# Reading the interface of a minibinder for TsaE

A lone tryptophan sits in the binding site on TsaE, the tRNA threonylcarbamoyladenosine biosynthesis protein of *Treponema pallidum*. It shares a helix with valines, a leucine and two arginines, next to a set of largely nonpolar strands. Variants of a 77-residue minibinder were compared against this surface, each made from the best design so far, called the parent. Every structure and every verdict on binding here was computed rather than measured.

Target sequence: MRCVSRSAQDTARWGTVVGRLLEEGSVVVLQGALAAGKTCFVKGLALGLGIQEEITSPTFTLLAVYHGRLTLYHMDVYRLASLEDFFDIGAQECVYGTGVCVIEWGERVASELPEYTVTISLRVLADGNREITVA

Starting binder: PSPETRLAERQFRRFKKVMEEIAEDVTDDNLELLKLVMMIAKKYLKFVKKLDPALYEYQRRDFRKVFEDFLKRYYAR

In the starting model, binder helix 1 ran past the target's Arg20, Leu21 and Glu23. Helix 2 covered the tryptophan, Trp14, and reached the target's Met1 and Val134, near the two ends of its chain.

## 1. Positions 29 and 64

Mutating aspartate 29 to glutamine and arginine 64 to asparagine gave a slight predicted gain. On helix 2, Asp29 had formed a salt bridge with target Arg13 but also sat near the negatively charged target Asp10. Neutral Gln29 only grazed both, so relief from repulsion may have outweighed the lost bridge. Position 64, on helix 3, had no lasting target contact either way. This candidate became the parent.

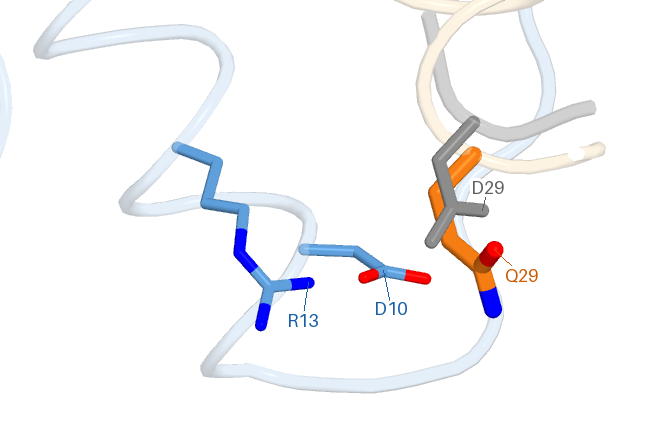
Aspartate 29 to glutamine near target Asp10 and Arg13, with the old side chain gray, the new one orange and target residues blue. These views use one predicted model apiece and draw its polar contacts as dashes; a bond that most other predictions lack is treated as absent in the text.

## 2. Positions 14, 37 and 39

Arginine 14 to glutamine, valine 37 to methionine and methionine 39 to histidine were predicted to destabilize the complex severely. On helix 1, Gln14 kept the hydrogen bond to the backbone of target Arg20 but lost the salt bridge to target Glu23 and the packing against target Arg20 and Arg69. Binder Met37 and His39 each added a contact, which casts suspicion on the shortened residue 14 without proving it responsible.

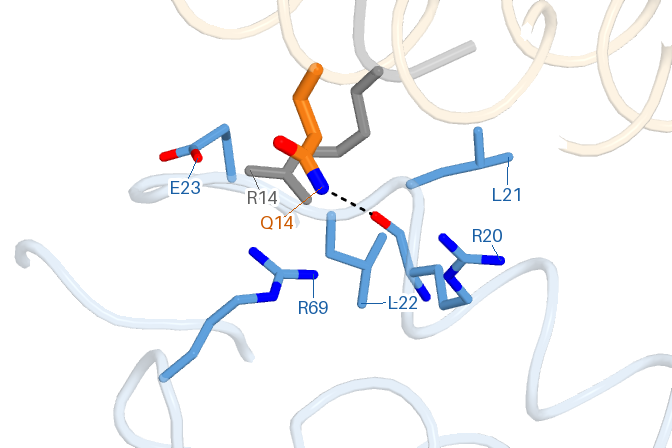
Arginine 14 to glutamine beside target Arg20, Leu21, Glu23 and Arg69.

## 3. Positions 33 and 43

Leucine 33 to asparagine and lysine 43 to alanine, both on helix 2, were predicted to boost binding. Leu33 had touched target Arg13, Trp14 and Val17, whereas Asn33 kept only Val17. Ala43 stayed against target Ala135 but gave up a hydrogen bond to the backbone of target Thr117. These local losses do not explain the gain, though the binder may have settled differently: its Leu7 now met target Tyr116, and its Gln11 bonded to target Ser26. Both mutations were carried forward.

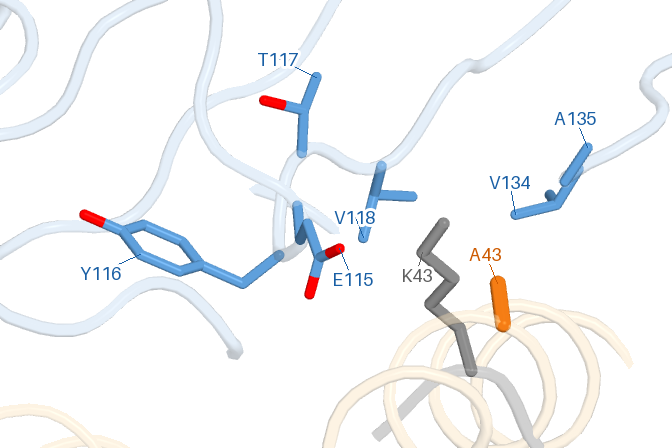
Lysine 43 to alanine near target Thr117, Val118 and Ala135.

## 4. Positions 10 and 37

Predicted binding held about steady with arginine 10 to asparagine and valine 37 to isoleucine. The shorter Asn10 lost a hydrogen bond to the backbone of target Glu24 and scarcely reached target Glu23, while Ile37 touched target Val17 as well as Leu21. The effects may have cancelled, or both may have been small. The parent was retained.

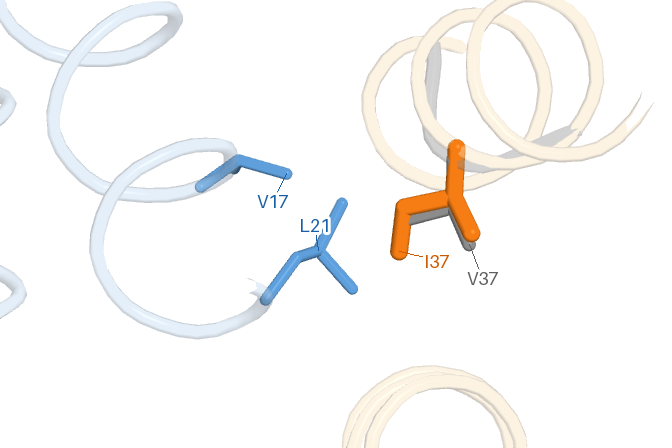
Valine 37 to isoleucine beside target Val17 and Leu21.

## 5. Positions 21, 29 and 39

A large predicted loss followed glutamate 21 to tyrosine, glutamine 29 to glutamate and methionine 39 to phenylalanine. Binder Glu21 had formed a salt bridge with target Arg20, and tyrosine found no steady partner. Glu29 still leaned on target Arg13, while the rigid Phe39 traded target Thr133 for Arg2 and Cys3. The broken charge pair is one plausible cause, but all three mutations could have contributed.

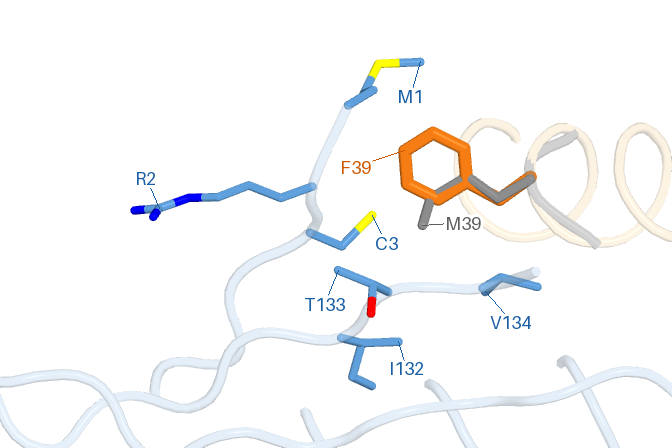
Methionine 39 to phenylalanine among target Met1, Arg2, Cys3, Thr133 and Val134.

## 6. Positions 10, 14 and 22

Arginine 10 to histidine, arginine 14 to isoleucine and isoleucine 22 to aspartate were predicted to diminish binding sharply. Helix 1 lost the hydrogen bonds that its Arg10 and Arg14 had made to the target backbone at Glu24 and Arg20, respectively. A new salt bridge from binder Asp22 to target Arg20 did not rescue the design. Since candidate 4 had tolerated losing Arg10, the other two mutations seem likelier causes.

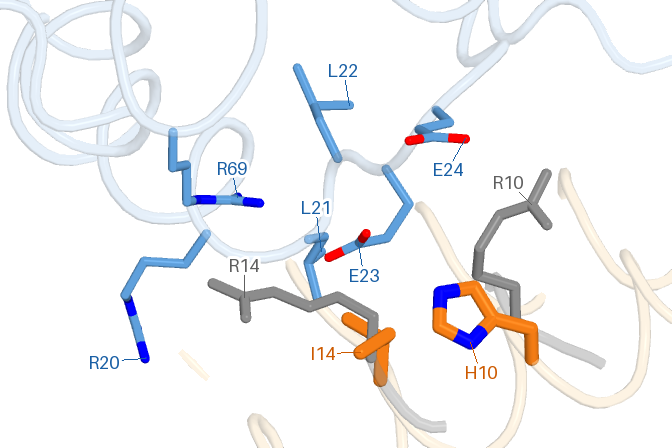
Arginine 14 to isoleucine and arginine 10 to histidine near target Arg20, Glu23 and Glu24.

## 7. Positions 14 and 36

Pairing arginine 14 to glutamine with leucine 36 to tyrosine produced a predicted loss. Gln14 again kept its backbone hydrogen bond but no longer reached target Arg69. Tyr36 stayed on target Trp14 and met Cys3, but left the target's Val17 and Ile132. A ring with a polar tip may suit that greasy patch less well than leucine, although its effect was not isolated.

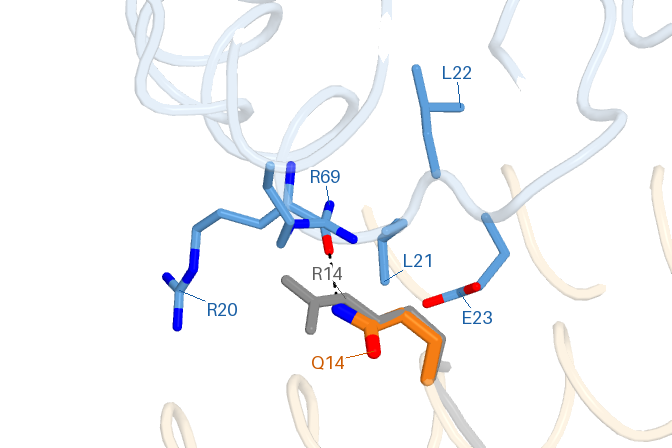
Arginine 14 to glutamine with target Arg20, Leu21, Glu23 and Arg69.

## 8. Positions 15, 37 and 60

Phenylalanine 15 to tyrosine, valine 37 to alanine and arginine 60 to alanine were predicted to stabilize the complex slightly. Binder residues 15 and 37 rested on target Leu21 before and after, and residue 60 stayed out of the interface. Elsewhere, binder Ala43, Tyr44 and Phe67 gained contacts with target Val134, Val118 and Met1, respectively, perhaps reflecting a small shift in seating. All three mutations passed into the new parent.

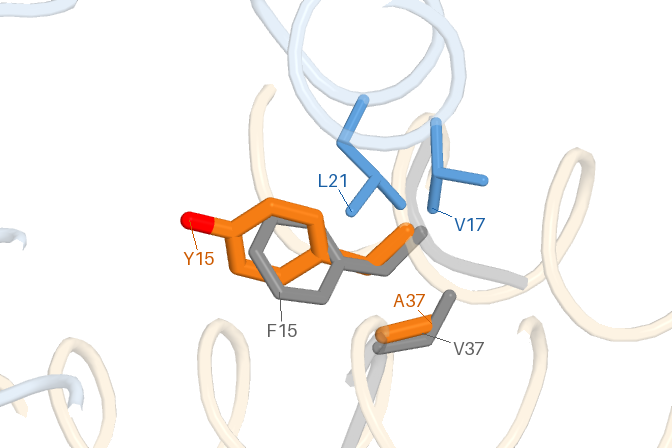
Valine 37 to alanine and phenylalanine 15 to tyrosine around target Val17 and Leu21.

## 9. Positions 7 and 32

Leucine 7 to isoleucine and glutamate 32 to aspartate left predicted binding essentially unchanged. Both preserved the chemistry: residue 7 remained a nonpolar neighbor of target Tyr116, and residue 32 remained an acid that only brushed target Cys3 and Arg13. Neither was kept.

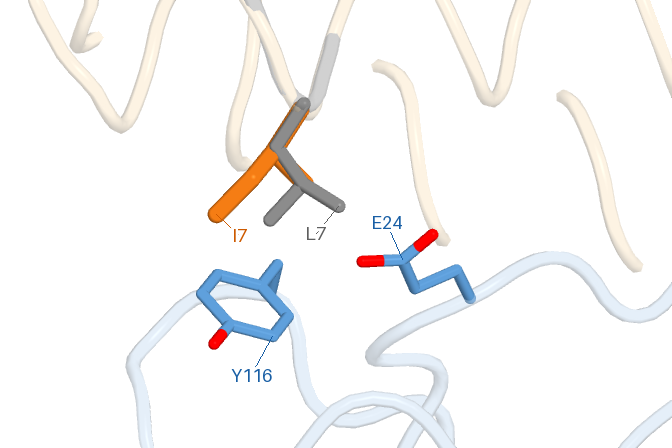
Leucine 7 to isoleucine near target Glu24 and Tyr116.

## 10. Positions 39 and 43

Methionine 39 to alanine with alanine 43 to arginine brought no clear predicted gain or loss. Ala39 still touched target Met1 and Val134 but fell short of Arg2 and Thr133. The long Arg43 donated hydrogen bonds to the target backbone at Glu115 and Thr117, which may have offset the lost packing. The parent stayed in place.

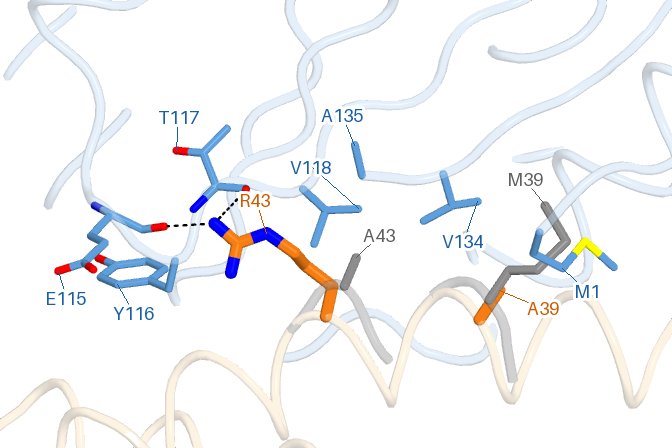
Methionine 39 to alanine and alanine 43 to arginine with target Met1, Glu115, Thr117 and Val134.

## 11. Positions 7, 35 and 39

Leucine 7 to valine, lysine 35 to methionine and methionine 39 to leucine were predicted to diminish binding. Val7 still reached target Tyr116, but Met35 largely withdrew from target Met1, and the branched Leu39 lost target Thr133. Binder Met38 also let go of target Met1, suggesting a looser fit around the target's chain ends.

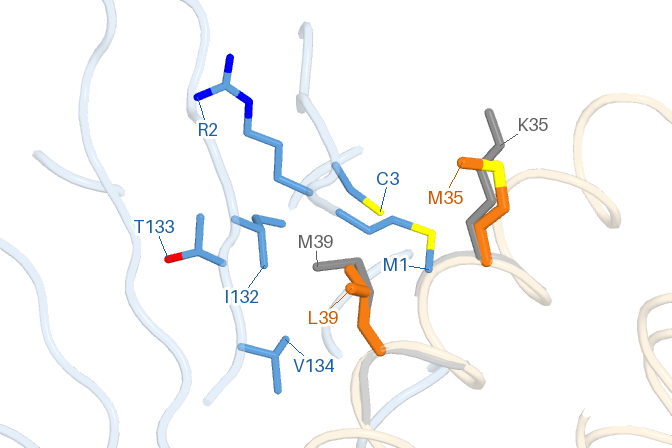
Methionine 39 to leucine and lysine 35 to methionine near target Met1, Thr133 and Val134.

## 12. Positions 7, 29 and 39

Together, leucine 7 to phenylalanine, glutamine 29 to glutamate and methionine 39 to alanine gave a large predicted loss. Phe7 added a contact with target Gly25, but Glu29 lost glutamine's hydrogen bond and packing with target Arg13, and Ala39 again missed target Arg2 and Thr133. The binder's unmutated Arg14 also came away from target Glu23 and Arg69, so the disturbance apparently involved both interface helices.

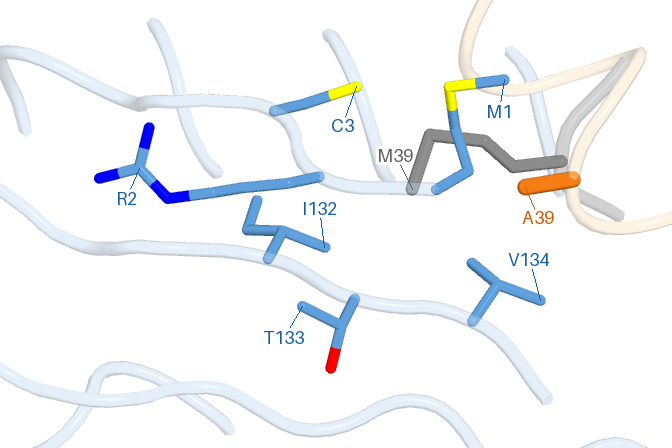
Methionine 39 to alanine among target Met1, Arg2, Thr133 and Val134.

## 13. Positions 32, 38 and 39

Glutamate 32 to asparagine, methionine 38 to tyrosine and methionine 39 to tryptophan were predicted to destabilize the complex greatly. In the parent, both flexible methionines had lain against target Met1. Two bulky rings may not fit there, but the binder could not be placed reliably, leaving no trustworthy contacts to test that idea.

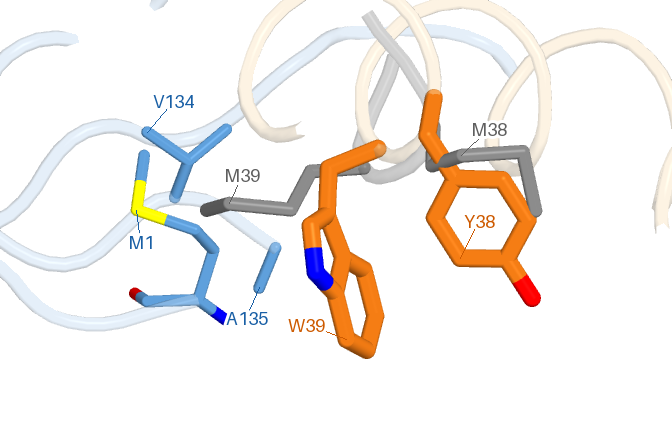
Methionine 39 to tryptophan and methionine 38 to tyrosine near target Met1, Val134 and Ala135, with the old binder laid onto the new pose.

## 14. Positions 7, 15 and 62

The prediction hardly moved with leucine 7 to methionine, tyrosine 15 to phenylalanine and aspartate 62 to glutamate. Met7 kept the contact with target Tyr116, Phe15 kept target Leu21, and residue 62 on helix 3 had no steady partner in either form. The hydroxyl of binder Tyr15 therefore seemed to matter little. The parent was unchanged.

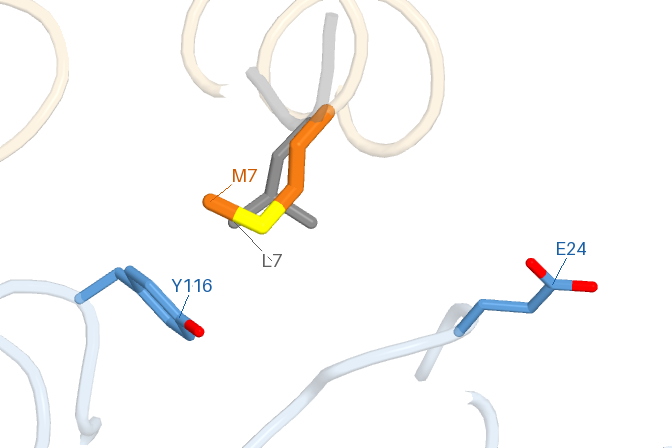
Leucine 7 to methionine beside target Glu24 and Tyr116.

## 15. Positions 7 and 32

Leucine 7 to tyrosine and glutamate 32 to methionine led to a predicted loss. Both gained contacts: Tyr7 hydrogen-bonded to the target backbone from Glu24 to Ser26, and Met32 lay across target Arg13, Trp14 and Val17. However, binder Gln11 lost its bond to target Ser26, and binder Arg14 lost its hold on target Arg20 and Leu21. The new contacts may have displaced more useful ones.

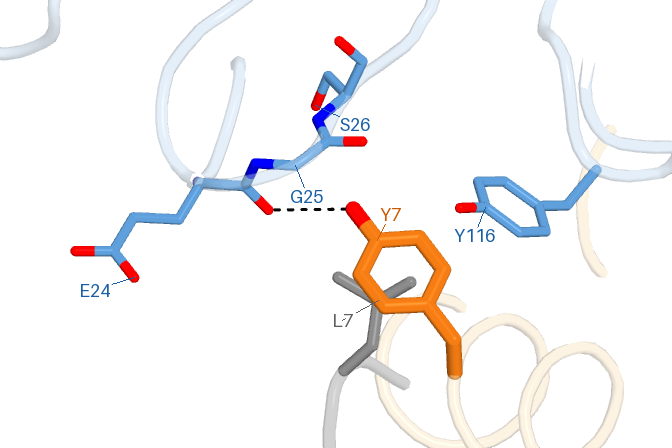
Leucine 7 to tyrosine with target Glu24, Gly25, Ser26 and Tyr116.

## 16. Positions 36 and 37

With leucine 36 to phenylalanine and alanine 37 to valine, the complex was predicted to be about as stable as before. Phe36 retained leucine's partners and also reached target Cys3 and Phe41, while Val37 stayed on target Leu21. Binder Gln29 meanwhile parted from target Arg13, possibly cancelling any benefit of the larger ring. Neither mutation was adopted.

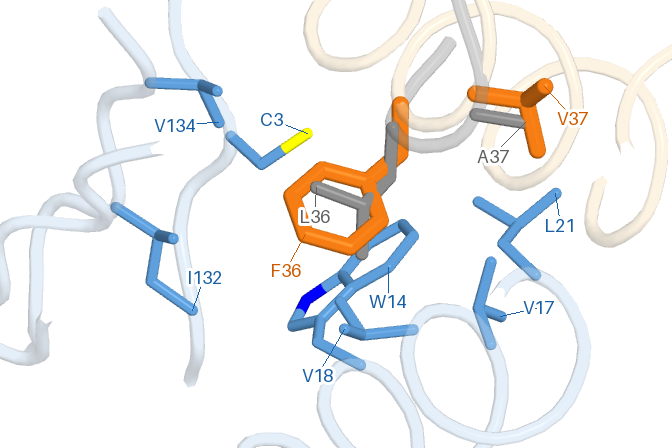
Leucine 36 to phenylalanine and alanine 37 to valine near target Cys3, Trp14, Val18 and Leu21.

## 17. Positions 14 and 46

Arginine 14 to aspartate and lysine 46 to tyrosine were predicted to diminish binding drastically. No dependable arrangement of the complex emerged, so any explanation rests on the parent. There, Lys46 only skimmed target Ala135, whereas Arg14 engaged target Arg20, Leu21, Glu23 and Arg69. A short acid would probably lack that reach and could repel target Glu23.

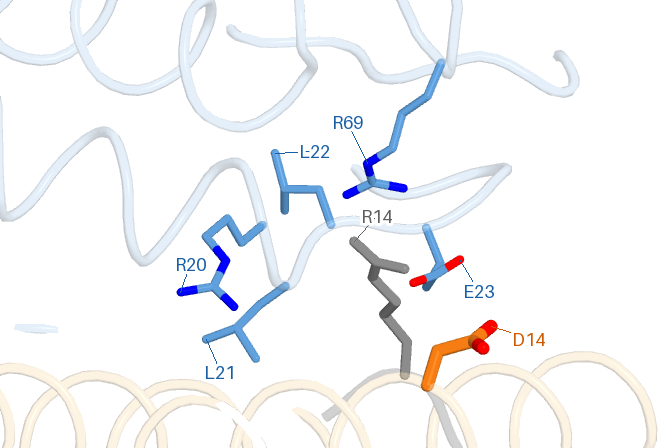
Arginine 14 to aspartate with target Arg20, Leu21, Glu23 and Arg69.

## 18. Positions 10, 15 and 40

A predicted loss came with arginine 10 to histidine, tyrosine 15 to tryptophan and isoleucine 40 to leucine. His10 gained a hydrogen bond to target Glu23, and Trp15 gained one to the backbone of target Leu21. Leu40, however, kept target Val18 and Val134 while losing Leu21 and Ile120. Leucine and isoleucine are the same size, so the branch point may matter here, although the mutations were not tested separately.

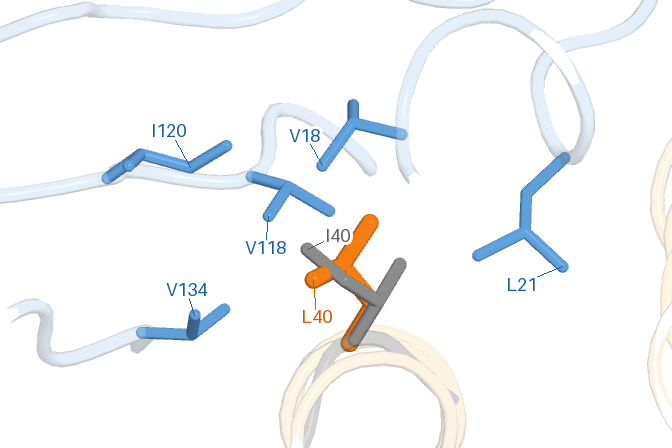
Isoleucine 40 to leucine among target Val18, Leu21, Ile120 and Val134.

## What the predictions favor

Candidate 8 was the best overall, with a large predicted gain over the start. It carried Gln29 and Asn64 from candidate 1, Asn33 and Ala43 from candidate 3, and its own Tyr15, Ala37 and Ala60.

Final binder: PSPETRLAERQFRRYKKVMEEIAEDVTDQNLENLKLAMMIAKAYLKFVKKLDPALYEYQARDFNKVFEDFLKRYYAR

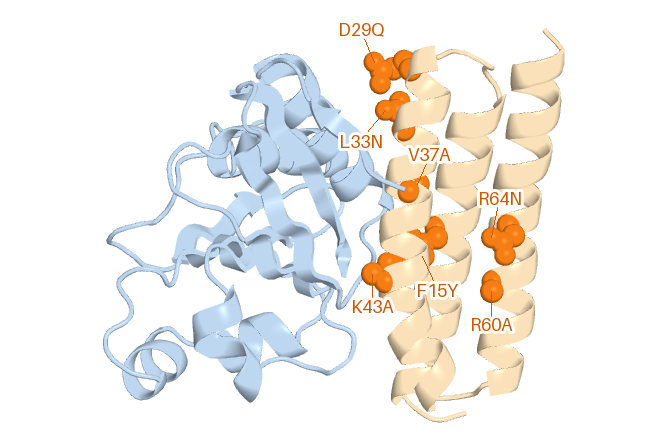
The whole final complex, with the target pale blue, the binder pale orange and side chains that differ from the start as orange spheres.

The predictions favor a nonpolar core on binder helix 2: leucine or phenylalanine at 36 against target Trp14, isoleucine at 40 between the target's helix and strands, and flexible methionine at 39 by its chain ends. Every candidate that replaced Met39 lost ground, except the one pairing alanine with Arg43. Alanine sufficed at 37 and 43, while neutral amides at 29 and 33 hydrogen-bonded to target Arg13.

On helix 1, they favor arginine at 14, since every candidate without it showed a predicted loss. They also support a medium nonpolar residue at 7 against target Tyr116, phenylalanine or tyrosine at 15 against target Leu21, and glutamate at 21 opposite target Arg20.

Because mutations always came in groups, the cautions are inferences. The predictions argue against shortening binder residue 14, placing rings at 7 or 39, putting an acid at 29, and adding contacts at the rim at the expense of those made by the binder's Arg14 and Ile40.